The target is a DUF6894 domain-containing protein from an unclassified Mesorhizobium.

Target sequence: MNRYFFDVYNSDGQVLDDDGQFFESRDRARAEALRILHDIARDEMPDRDLVKLTVKVRSDGGAQMFEASLILTSGWSA

Starting antibody Fv, numbered sequentially along each chain: VH: EVQLLESGGGLVQPGGSLRLSCAASGFTKIFYVMSWVRQAPGKGLEWVSAISDKSGLTYYADSVKGRFTISRDNSKNTLYLQMNSLRAEDTAVYYCAKRQFILLYWGQGTLVTVSS VL: DIQMTQSPSSLSASVGDRVTITCRASQSIYYYLNWYQQKPGKAPKLLIYAANSRYSGVPSRFSGSGSGTDFTLTISSLQPEDFATYYCQQDVTFYPFTFGQGTKVEIK

Structure prediction before any mutation:
């Protein structure tokens, strides 16, 4: 088991994870980051043409090991 | 630190109404869903309702649909549950619960008793 | 809805016993299963998340295993403070989430 930290970024700012979570592998930590990202996207109200959501995973040593973003862009055609 | 404090429980007759409140503190503003979970005396845990943060989407268990209304006031960091047309089967301790990442944080509960 | 079925519904055990509780989901929930401990008059307390990850401060005698539909909580050597009711809970999508019916562990 290793500890991983999940920092979240949206249009309103950032939340750094001070607690961390334990997973048996970095693959599970990666999967958790993607699941968090999808959950945030469900709550994010698109009220502009560009919305960007990001989750960054840090190891216990502080190094970033994974990053994922969801980006929504929209616009009327011609 | 994350803290949740429920209030508004009490004794009410069948058909009556109550409004529960949950004061939340120590949470970040990003990606939290708040829920009500209840536990009838001697029984298991039953999810009742949830509300999302920004979009205000609401979700209800079939057993309470049409009778209960979840809401929140972000300026007061408070979650509400309006319970109407109460029945004896609604007697339970009602917990406020908040998800932050994979963790579910719980209040201490407020008792609702529905009896004649 | 994903139905969660716990077994047994109750058991009696002595201090020092090994206790095993099972939880079955009605469909695959991968490893998105949590275990909670609840004592009378108290809110549930998280023990295990992601099927086998112990929450902070949880004693090492608690362990979780399983994936897919079948999951197990094991207490390797029961202590006096472990007499409580235990719940499994799935959270594949974070909400709505569902609980098992609970397993009451009683003193023999």
């Amino acid at each position: 088991m290793n500890r991983y930290f999940f920092d979240v970024y949206n249009s309103d700012g950032q939340v750094l994870d001070d607690d961390g979570q334990f997973f048996e592998s970095r693959d599970r930590a990666r999967a958790e980051a993607l699941r968090i990202l999808h959950d945030i996207a469900r709550d994010e109200m698109p009220d502009r043409d560009l919305v960007k959501l990001t989750v960054k995973v840090r190891s216990d040593g502080g190094a970033q090991m994974f990053e994922a973003s969801l980006i929504l862009t929209s616009g009327w055609s011609a | 630190e994350v803290q949740l404090l429920e209030s508004g429980g009490g004794l009410v007759q069948p058909g009556g109404s109550l409004r529960l409140s949950c004061a939340a503190s120590g949470f970040t503003k990003i990606f939290y869903v708040m829920s009500w979970v209840r536990q009838a005396p001697g029984k298991g845990l039953e999810w009742v309702s949830a509300i999302s943060d920004k979009s205000g989407l609401t979700y209800y268990a079939d057993s309470v649909k049409g009778r209960f209304t979840i809401s929140r006031d972000n300026s007061k960091n408070t979650l509400y549950l309006q319970m109407n047309s109460l029945r004896a089967e609604d007697t339970a301790v009602y917990y406020c619960a908040k998800r932050q990442f994979i963790l579910l944080y719980w209040g201490q509960g407020t008792l609702v008793t529905v009896s004649s | 809805d994903i139905q969660m079925t716990q077994s047994p519904s109750s058991l009696s055990a002595s201090v020092g016993d090994r206790v095993t509780i099972t939880c079955r989901a009605s469909q695959s929930i991968y490893y998105y299963l949590n275990w909670y401990q609840q004592k009378p008059g108290k809110a549930p307390k998280l023990l295990i998340y992601a099927a086998n990850s112990r929450y902070s401060g949880v004693p090492s005698r608690f362990s979780g295993s399983g994936s897919g539909t079948d999951f197990t909580l094991t207490i390797s050597s029961l202590q006096p403070e472990d007499f409580a009711t235990y719940y499994c809970q799935q959270d594949v999508t974070f909400y709505p989430f569902t609980f098992g019916q609970g397993t009451k562990v009683e003193i023999k």

All structures and outcomes here are computed, and none has been checked by experiment.

What does VH L103W do to the starting design?

Prediction: The substitution is harmless, with no real gain, so the start remains the reference. In CDR-H3, Leu103 only grazes target Gln21, whereas the larger tryptophan reaches Asp19. The salt bridge from VL Asp91 to target Arg35 disappears, as does some packing by VH Lys54, perhaps offsetting the new contact.

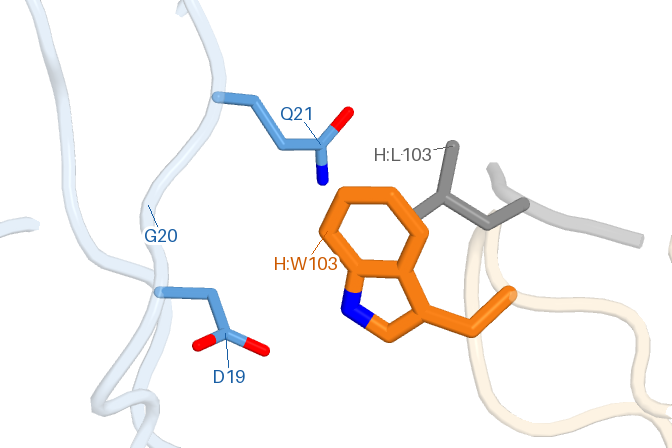
VH L103W near target Asp19 and Gln21, with the old side chain gray, the new one orange and the target blue. Only one of the repeated predictions is pictured each time, with dashes for its possible hydrogen bonds; some don't hold up in repeat predictions, and the text doesn't count them.

How does the mutant VH F31E with VL Y31W/S53Y/D91W fare?

Prediction: It is harmful, and no reliable binding geometry emerges. A charge replaces VH Phe31 beside the hydrophobic target residues Val8 and Ile40, and VL position 91 gives up the acid that pairs with target Arg35. Either could be costly, but neither is tested alone.

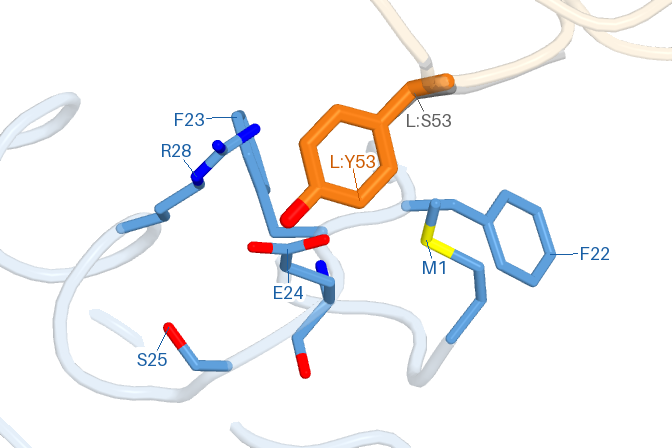
VL S53Y near target Phe22 and Glu24, overlaid on the reference pose.

What happens with VH F101L?

Prediction: This is helpful, and the mutant becomes the reference. Phe101 in CDR-H3 lies against target Val8, Asp17 and Ile36; leucine keeps only Asp17. Meanwhile VH Arg99 gains a salt bridge to target Asp39, so the smaller side chain may let the loop settle more favorably.

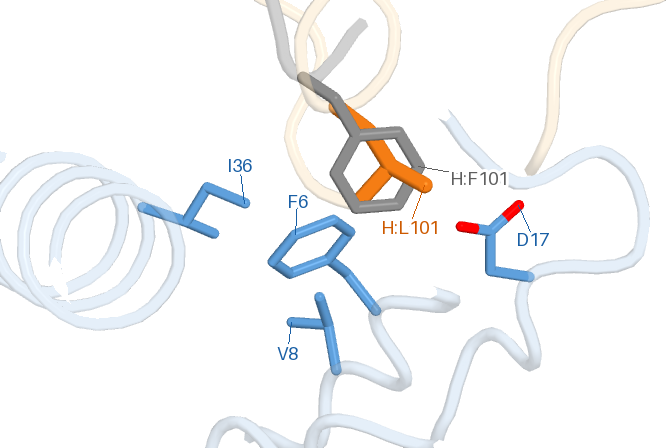
VH F101L among target Phe6, Val8, Asp17 and Ile36.

And VL F94L?

Prediction: Here the change is very harmful, leaving no dependable model of the complex. Phe94 in CDR-L3 rests on Arg35, Ile36 and Asp39 of the target helix. Leucine is also hydrophobic, so the ring's size and flat shape probably matter.

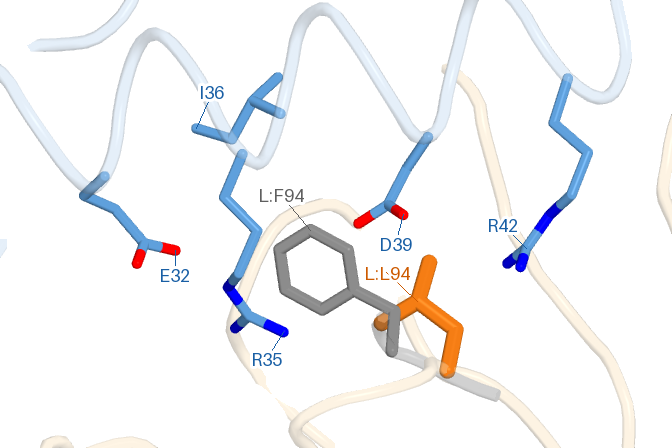
VL F94L beside target Arg35, Ile36 and Asp39.

What comes of VH D53G/L101F with VL Y30D/F94Y?

Prediction: The combination is strongly harmful, and its placement on the target is uncertain. It removes an acid near target Asp43, but also reverses the favorable change at VH 101, adds a charge at VL 30 and puts a hydroxyl on the ring that covers target Ile36. Their effects cannot be separated here.

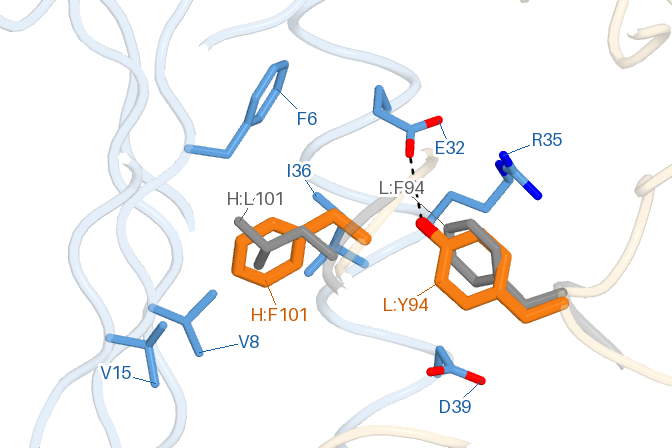
VL F94Y and VH L101F near target Val8, Arg35, Ile36 and Asp39.

How does VH D53G/K54R/G56S with VL Y31F compare?

Prediction: It is very helpful, and all four substitutions enter the reference. In CDR-H2, Gly53 replaces a like-charge encounter with target Asp43 by a backbone hydrogen bond. Arg54 keeps the salt bridges to target Asp12 and Glu44 without the lysine's closeness to Arg48. Ser56 hydrogen-bonds to the side chain and backbone of target Asp43 and packs on Met45, while VH Ser55 lets go of Asp43. VL Phe31 touches target Ala31 as well as Arg28. The gain belongs to the set as a whole.

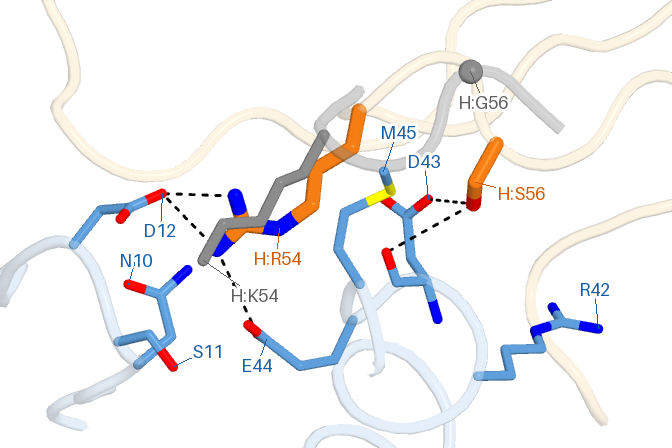
VH K54R/G56S facing target Asp12, Asp43, Glu44 and Met45.

What is the effect of VH T28M/I30A/G53H with VL T93Q?

Prediction: A markedly harmful one. Ile30 in CDR-H1 covers target Val8, Asn10, Gln14 and Val15, while alanine hardly reaches Val15. Met28 finds no lasting partner, and VL Gln93 loses the backbone hydrogen bond to target Arg42, although VH His53 keeps its bond to Asp43. Lost packing on the target's strands is a plausible contributor.

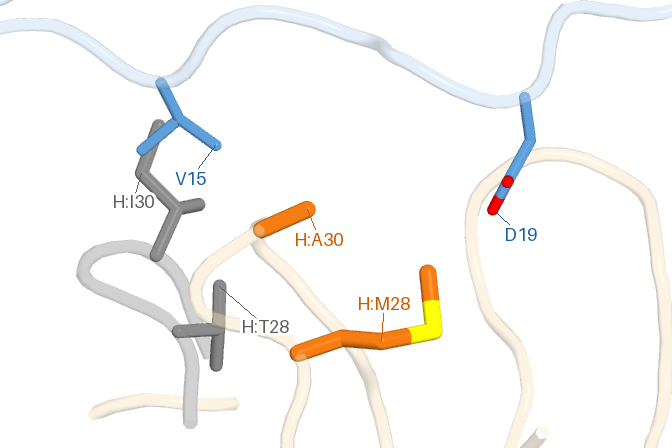
VH T28M/I30A near target Val15 and Asp19, with the old binder overlaid on the new pose.

What does VH K29L do?

Prediction: This single substitution is very harmful, and the complex cannot be modelled with confidence. Lys29 in CDR-H1 only brushes target Gln14 and Val15, so its contacts do not explain the result.

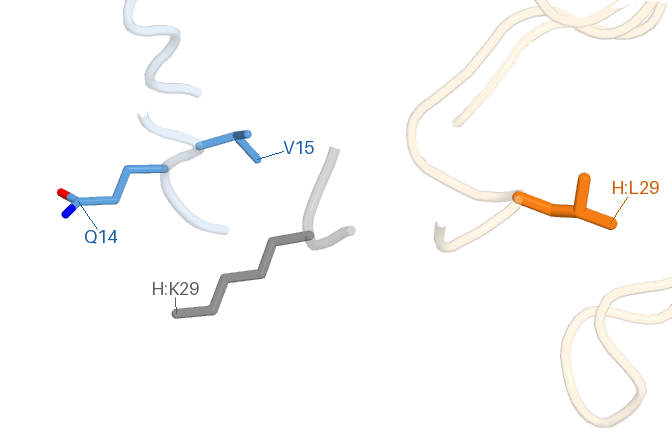
VH K29L near target Gln14 and Val15, overlaid on the reference pose.

What about VH S55Q with VL Y30V/F31L/Y32S?

Prediction: Together they are highly harmful, with no trustworthy docking arrangement. CDR-L1 loses its run of aromatic rings, including Phe31 on target Arg28 and Ala31, and Tyr32, which packs on Arg35 and hydrogen-bonds to the Ala31 backbone. Smaller side chains probably cover this helix poorly.

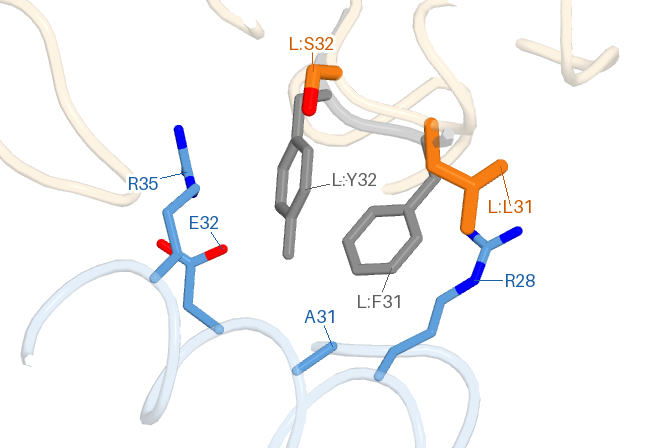
VL F31L/Y32S beside target Arg28, Ala31 and Arg35, overlaid on the reference pose.

How does VH L101I with VL Y30L/A51L/Y95I perform?

Prediction: This mutant is very harmful. VH Ile101 touches target Phe6 and Asp17, just as leucine does in the current reference, and VL positions 30 and 51 remain peripheral. The clearer losses are VL Tyr95's packing and backbone hydrogen bond with target Arg42, and the bridge from VH Arg99 to target Asp39.

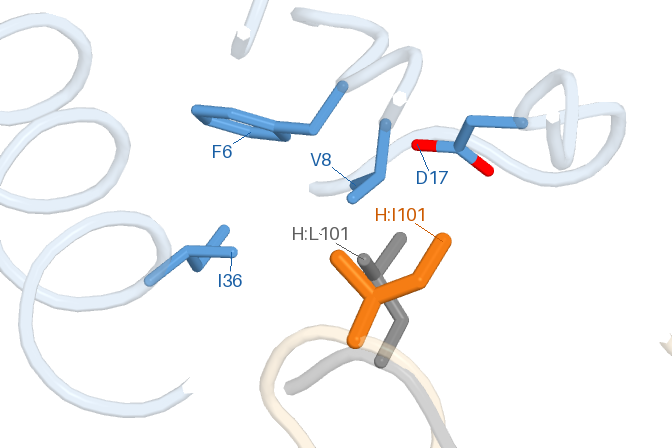
VH L101I among target Phe6, Val8, Asp17 and Ile36.

What follows from VH G53A/L101P with VL T93W/F94Q?

Prediction: The set is strongly harmful despite some new contacts. VH Pro101 shifts to target Gln21, Glu32 and Ile36, and VL Trp93 reaches Arg35 and His38. However, VL Gln94 has no steady hold on the helix, and VH Ile30 loses most of its packing. This fits the earlier sign that VL 94 needs its ring.

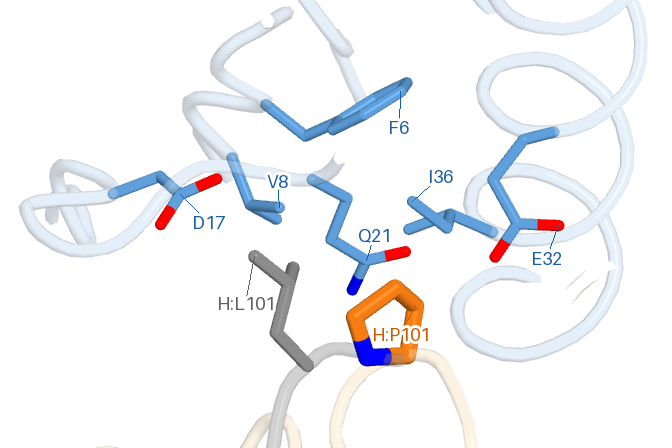
VH L101P near target Phe6, Asp17, Gln21, Glu32 and Ile36.

What does VL Y30D do by itself?

Prediction: It is harmful. Tyr30 in CDR-L1 makes only glancing contact with target Ala31, and aspartate makes no steady contact. Farther off, VH Ile102 leaves target Phe6 and VL Tyr95 loses its hydrogen bond to Arg42, suggesting an indirect effect on how the Fv sits.

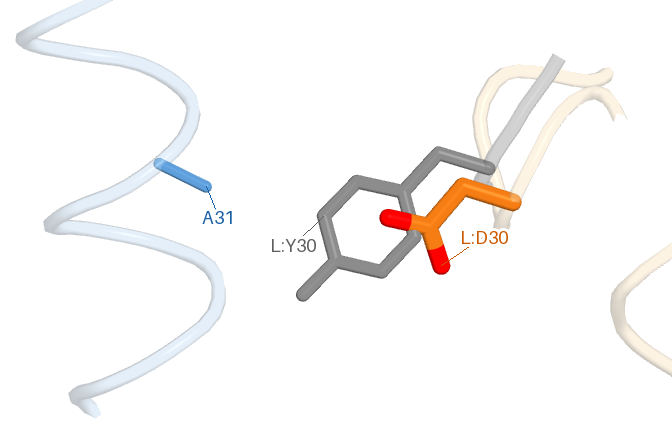
VL Y30D beside target Ala31.

What if VL F31Y restores the starting residue?

Prediction: The reversal is very harmful. Tyrosine keeps target Arg28 but loses Ala31. The backbone hydrogen bonds from VL Thr93 and Tyr95 to target Arg42 also vanish, along with VH Ile102's contact with Phe6. The hydroxyl seems to fit poorly here, which suggests that Y31F contributed to the earlier gain.

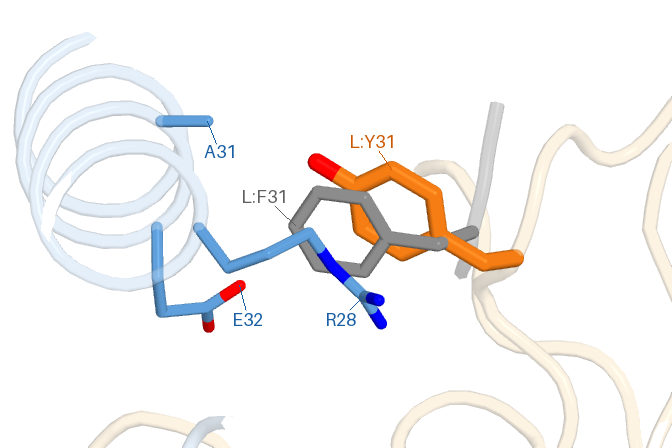
VL F31Y against target Arg28, Ala31 and Glu32.

How does VH I102V fare?

Prediction: Removing one carbon is severely harmful. Ile102 in CDR-H3 spans target Phe6 on a strand and Glu32 and Ile36 on the helix; valine merely skims Gln21. VH Leu101 also loses target Phe6. Valine appears too short to fill the space between strand and helix.

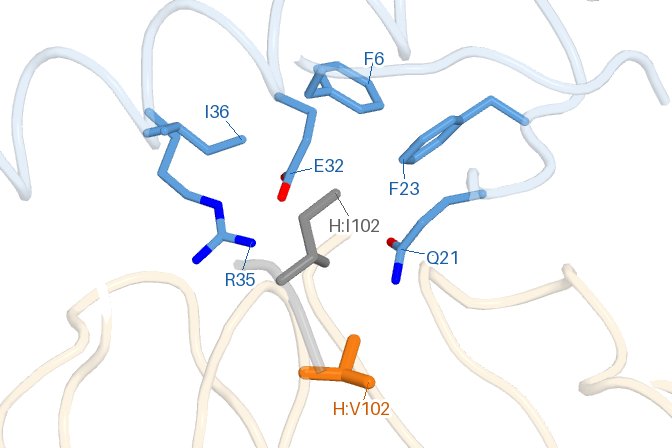
VH I102V among target Phe6, Gln21, Glu32 and Ile36.

What results from VH R54K/S56P with VL Y30L/Y49H?

Prediction: A very harmful change. VH Lys54 still pairs with target Asp12 and Glu44, but sits near the positive Arg48 and loses the backbone bond to Asp43. VH Pro56, lacking a hydroxyl and a backbone NH, gives up serine's hydrogen bonds. In the VL framework, His49 no longer reaches target Gln21. The cost may be shared among these sites.

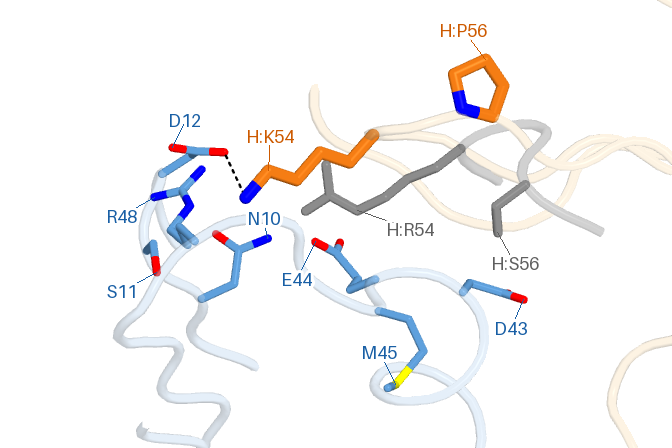
VH R54K/S56P near target Asp12, Asp43, Glu44 and Arg48.

And VH L101S/I102Y with VL S53D/Y95H?

Prediction: These substitutions are strongly harmful, and no convincing complex forms in the model. Both aliphatic side chains on target Phe6 are replaced, one by a small polar group and one by a bulky ring. VL contacts with target Phe22 and Arg42 are also at stake, so no single cause stands out.

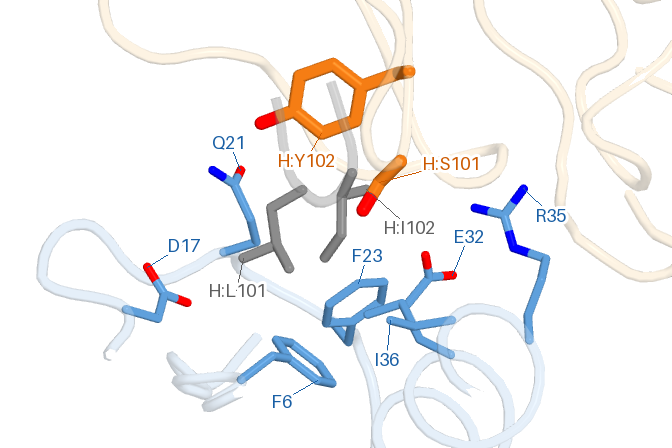
VH L101S/I102Y near target Phe6, Asp17 and Ile36, overlaid on the reference pose.

What does VH S52R with VL Y49Q/A50D/V92S do?

Prediction: It is very harmful, leaving the binding mode unresolved. Arginine might seem suited to target Asp43, but VH Ser52 already hydrogen-bonds there at close range, and a long side chain may not fit. VL also loses Tyr49's ring over target Gln21, Phe22 and Phe23, and gains a charge where Ala50 meets Phe23.

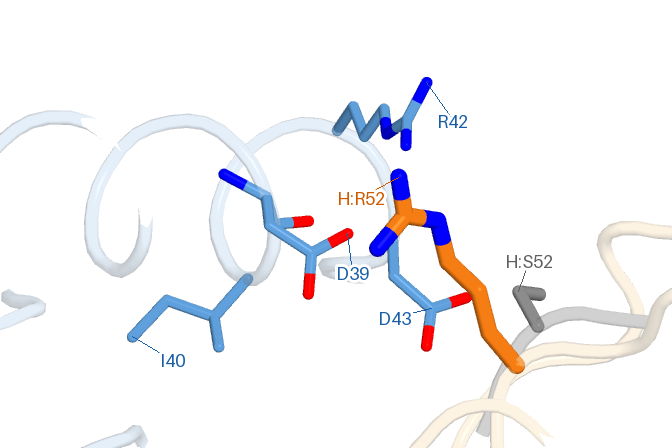
VH S52R near target Arg42 and Asp43, overlaid on the reference pose.

What is the outcome of VH L103I?

Prediction: Even this swap of isomers is very harmful. Leu103 now packs on target Gln21, which isoleucine hardly touches. VH Arg99 loses its bridge to target Asp39, and VH Ile102 loses Phe6 and Ile36. Branching next to the backbone may disturb CDR-H3; the unbranched beta carbon of tryptophan was tolerated, though in the starting design.

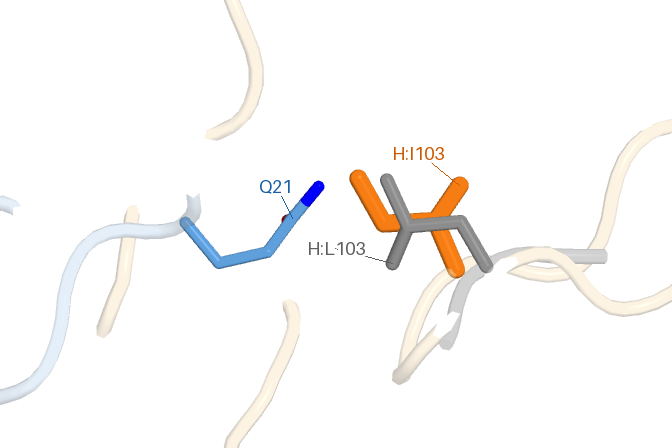
VH L103I beside target Gln21.

The best design carries VH D53G/K54R/G56S/F101L and VL Y31F. Its interface is confidently modelled and is predicted to be far better than that of the start.

Final sequence: VH: EVQLLESGGGLVQPGGSLRLSCAASGFTKIFYVMSWVRQAPGKGLEWVSAISGRSSLTYYADSVKGRFTISRDNSKNTLYLQMNSLRAEDTAVYYCAKRQLILLYWGQGTLVTVSS VL: DIQMTQSPSSLSASVGDRVTITCRASQSIYFYLNWYQQKPGKAPKLLIYAANSRYSGVPSRFSGSGSGTDFTLTISSLQPEDFATYYCQQDVTFYPFTFGQGTKVEIK

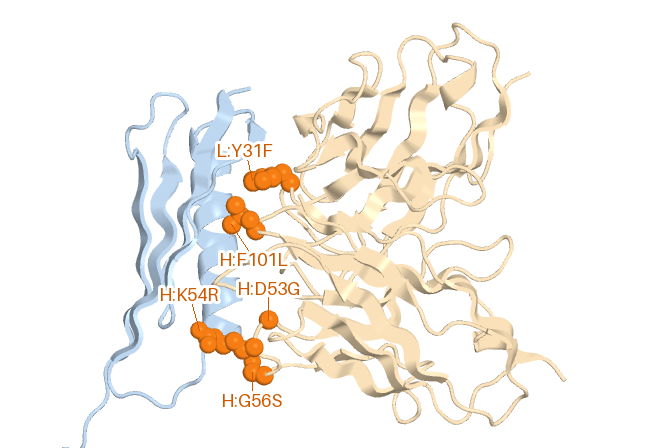
The final complex, with the target pale blue, the binder pale orange and side chains that differ from the start as orange spheres.

The predictions favor precisely shaped hydrophobic side chains in CDR-H3: Leu101 and Ile102 over target Phe6, with Ile102 reaching Ile36, and Leu103 on Gln21. Along the target helix they favor phenylalanine at VL 31 and VL 94, with VL Asp91 and VH Arg99 pairing with target Arg35 and Asp39. At the acidic patch of target Asp12, Asp43 and Glu44, the preferred CDR-H2 offers Arg54 and the small hydrogen-bonding residues Ser52, Gly53 and Ser56. VH Ile30, VL Tyr49 and VL Tyr95 add further packing, though they were changed only in combinations.

The predictions argue against shortening VH Ile102, beta-branching at VH 103, a hydroxyl on VL Phe31 and removing the ring of VL Phe94. They also favor keeping VH Lys29 and VL Tyr30, although both hardly touch the target.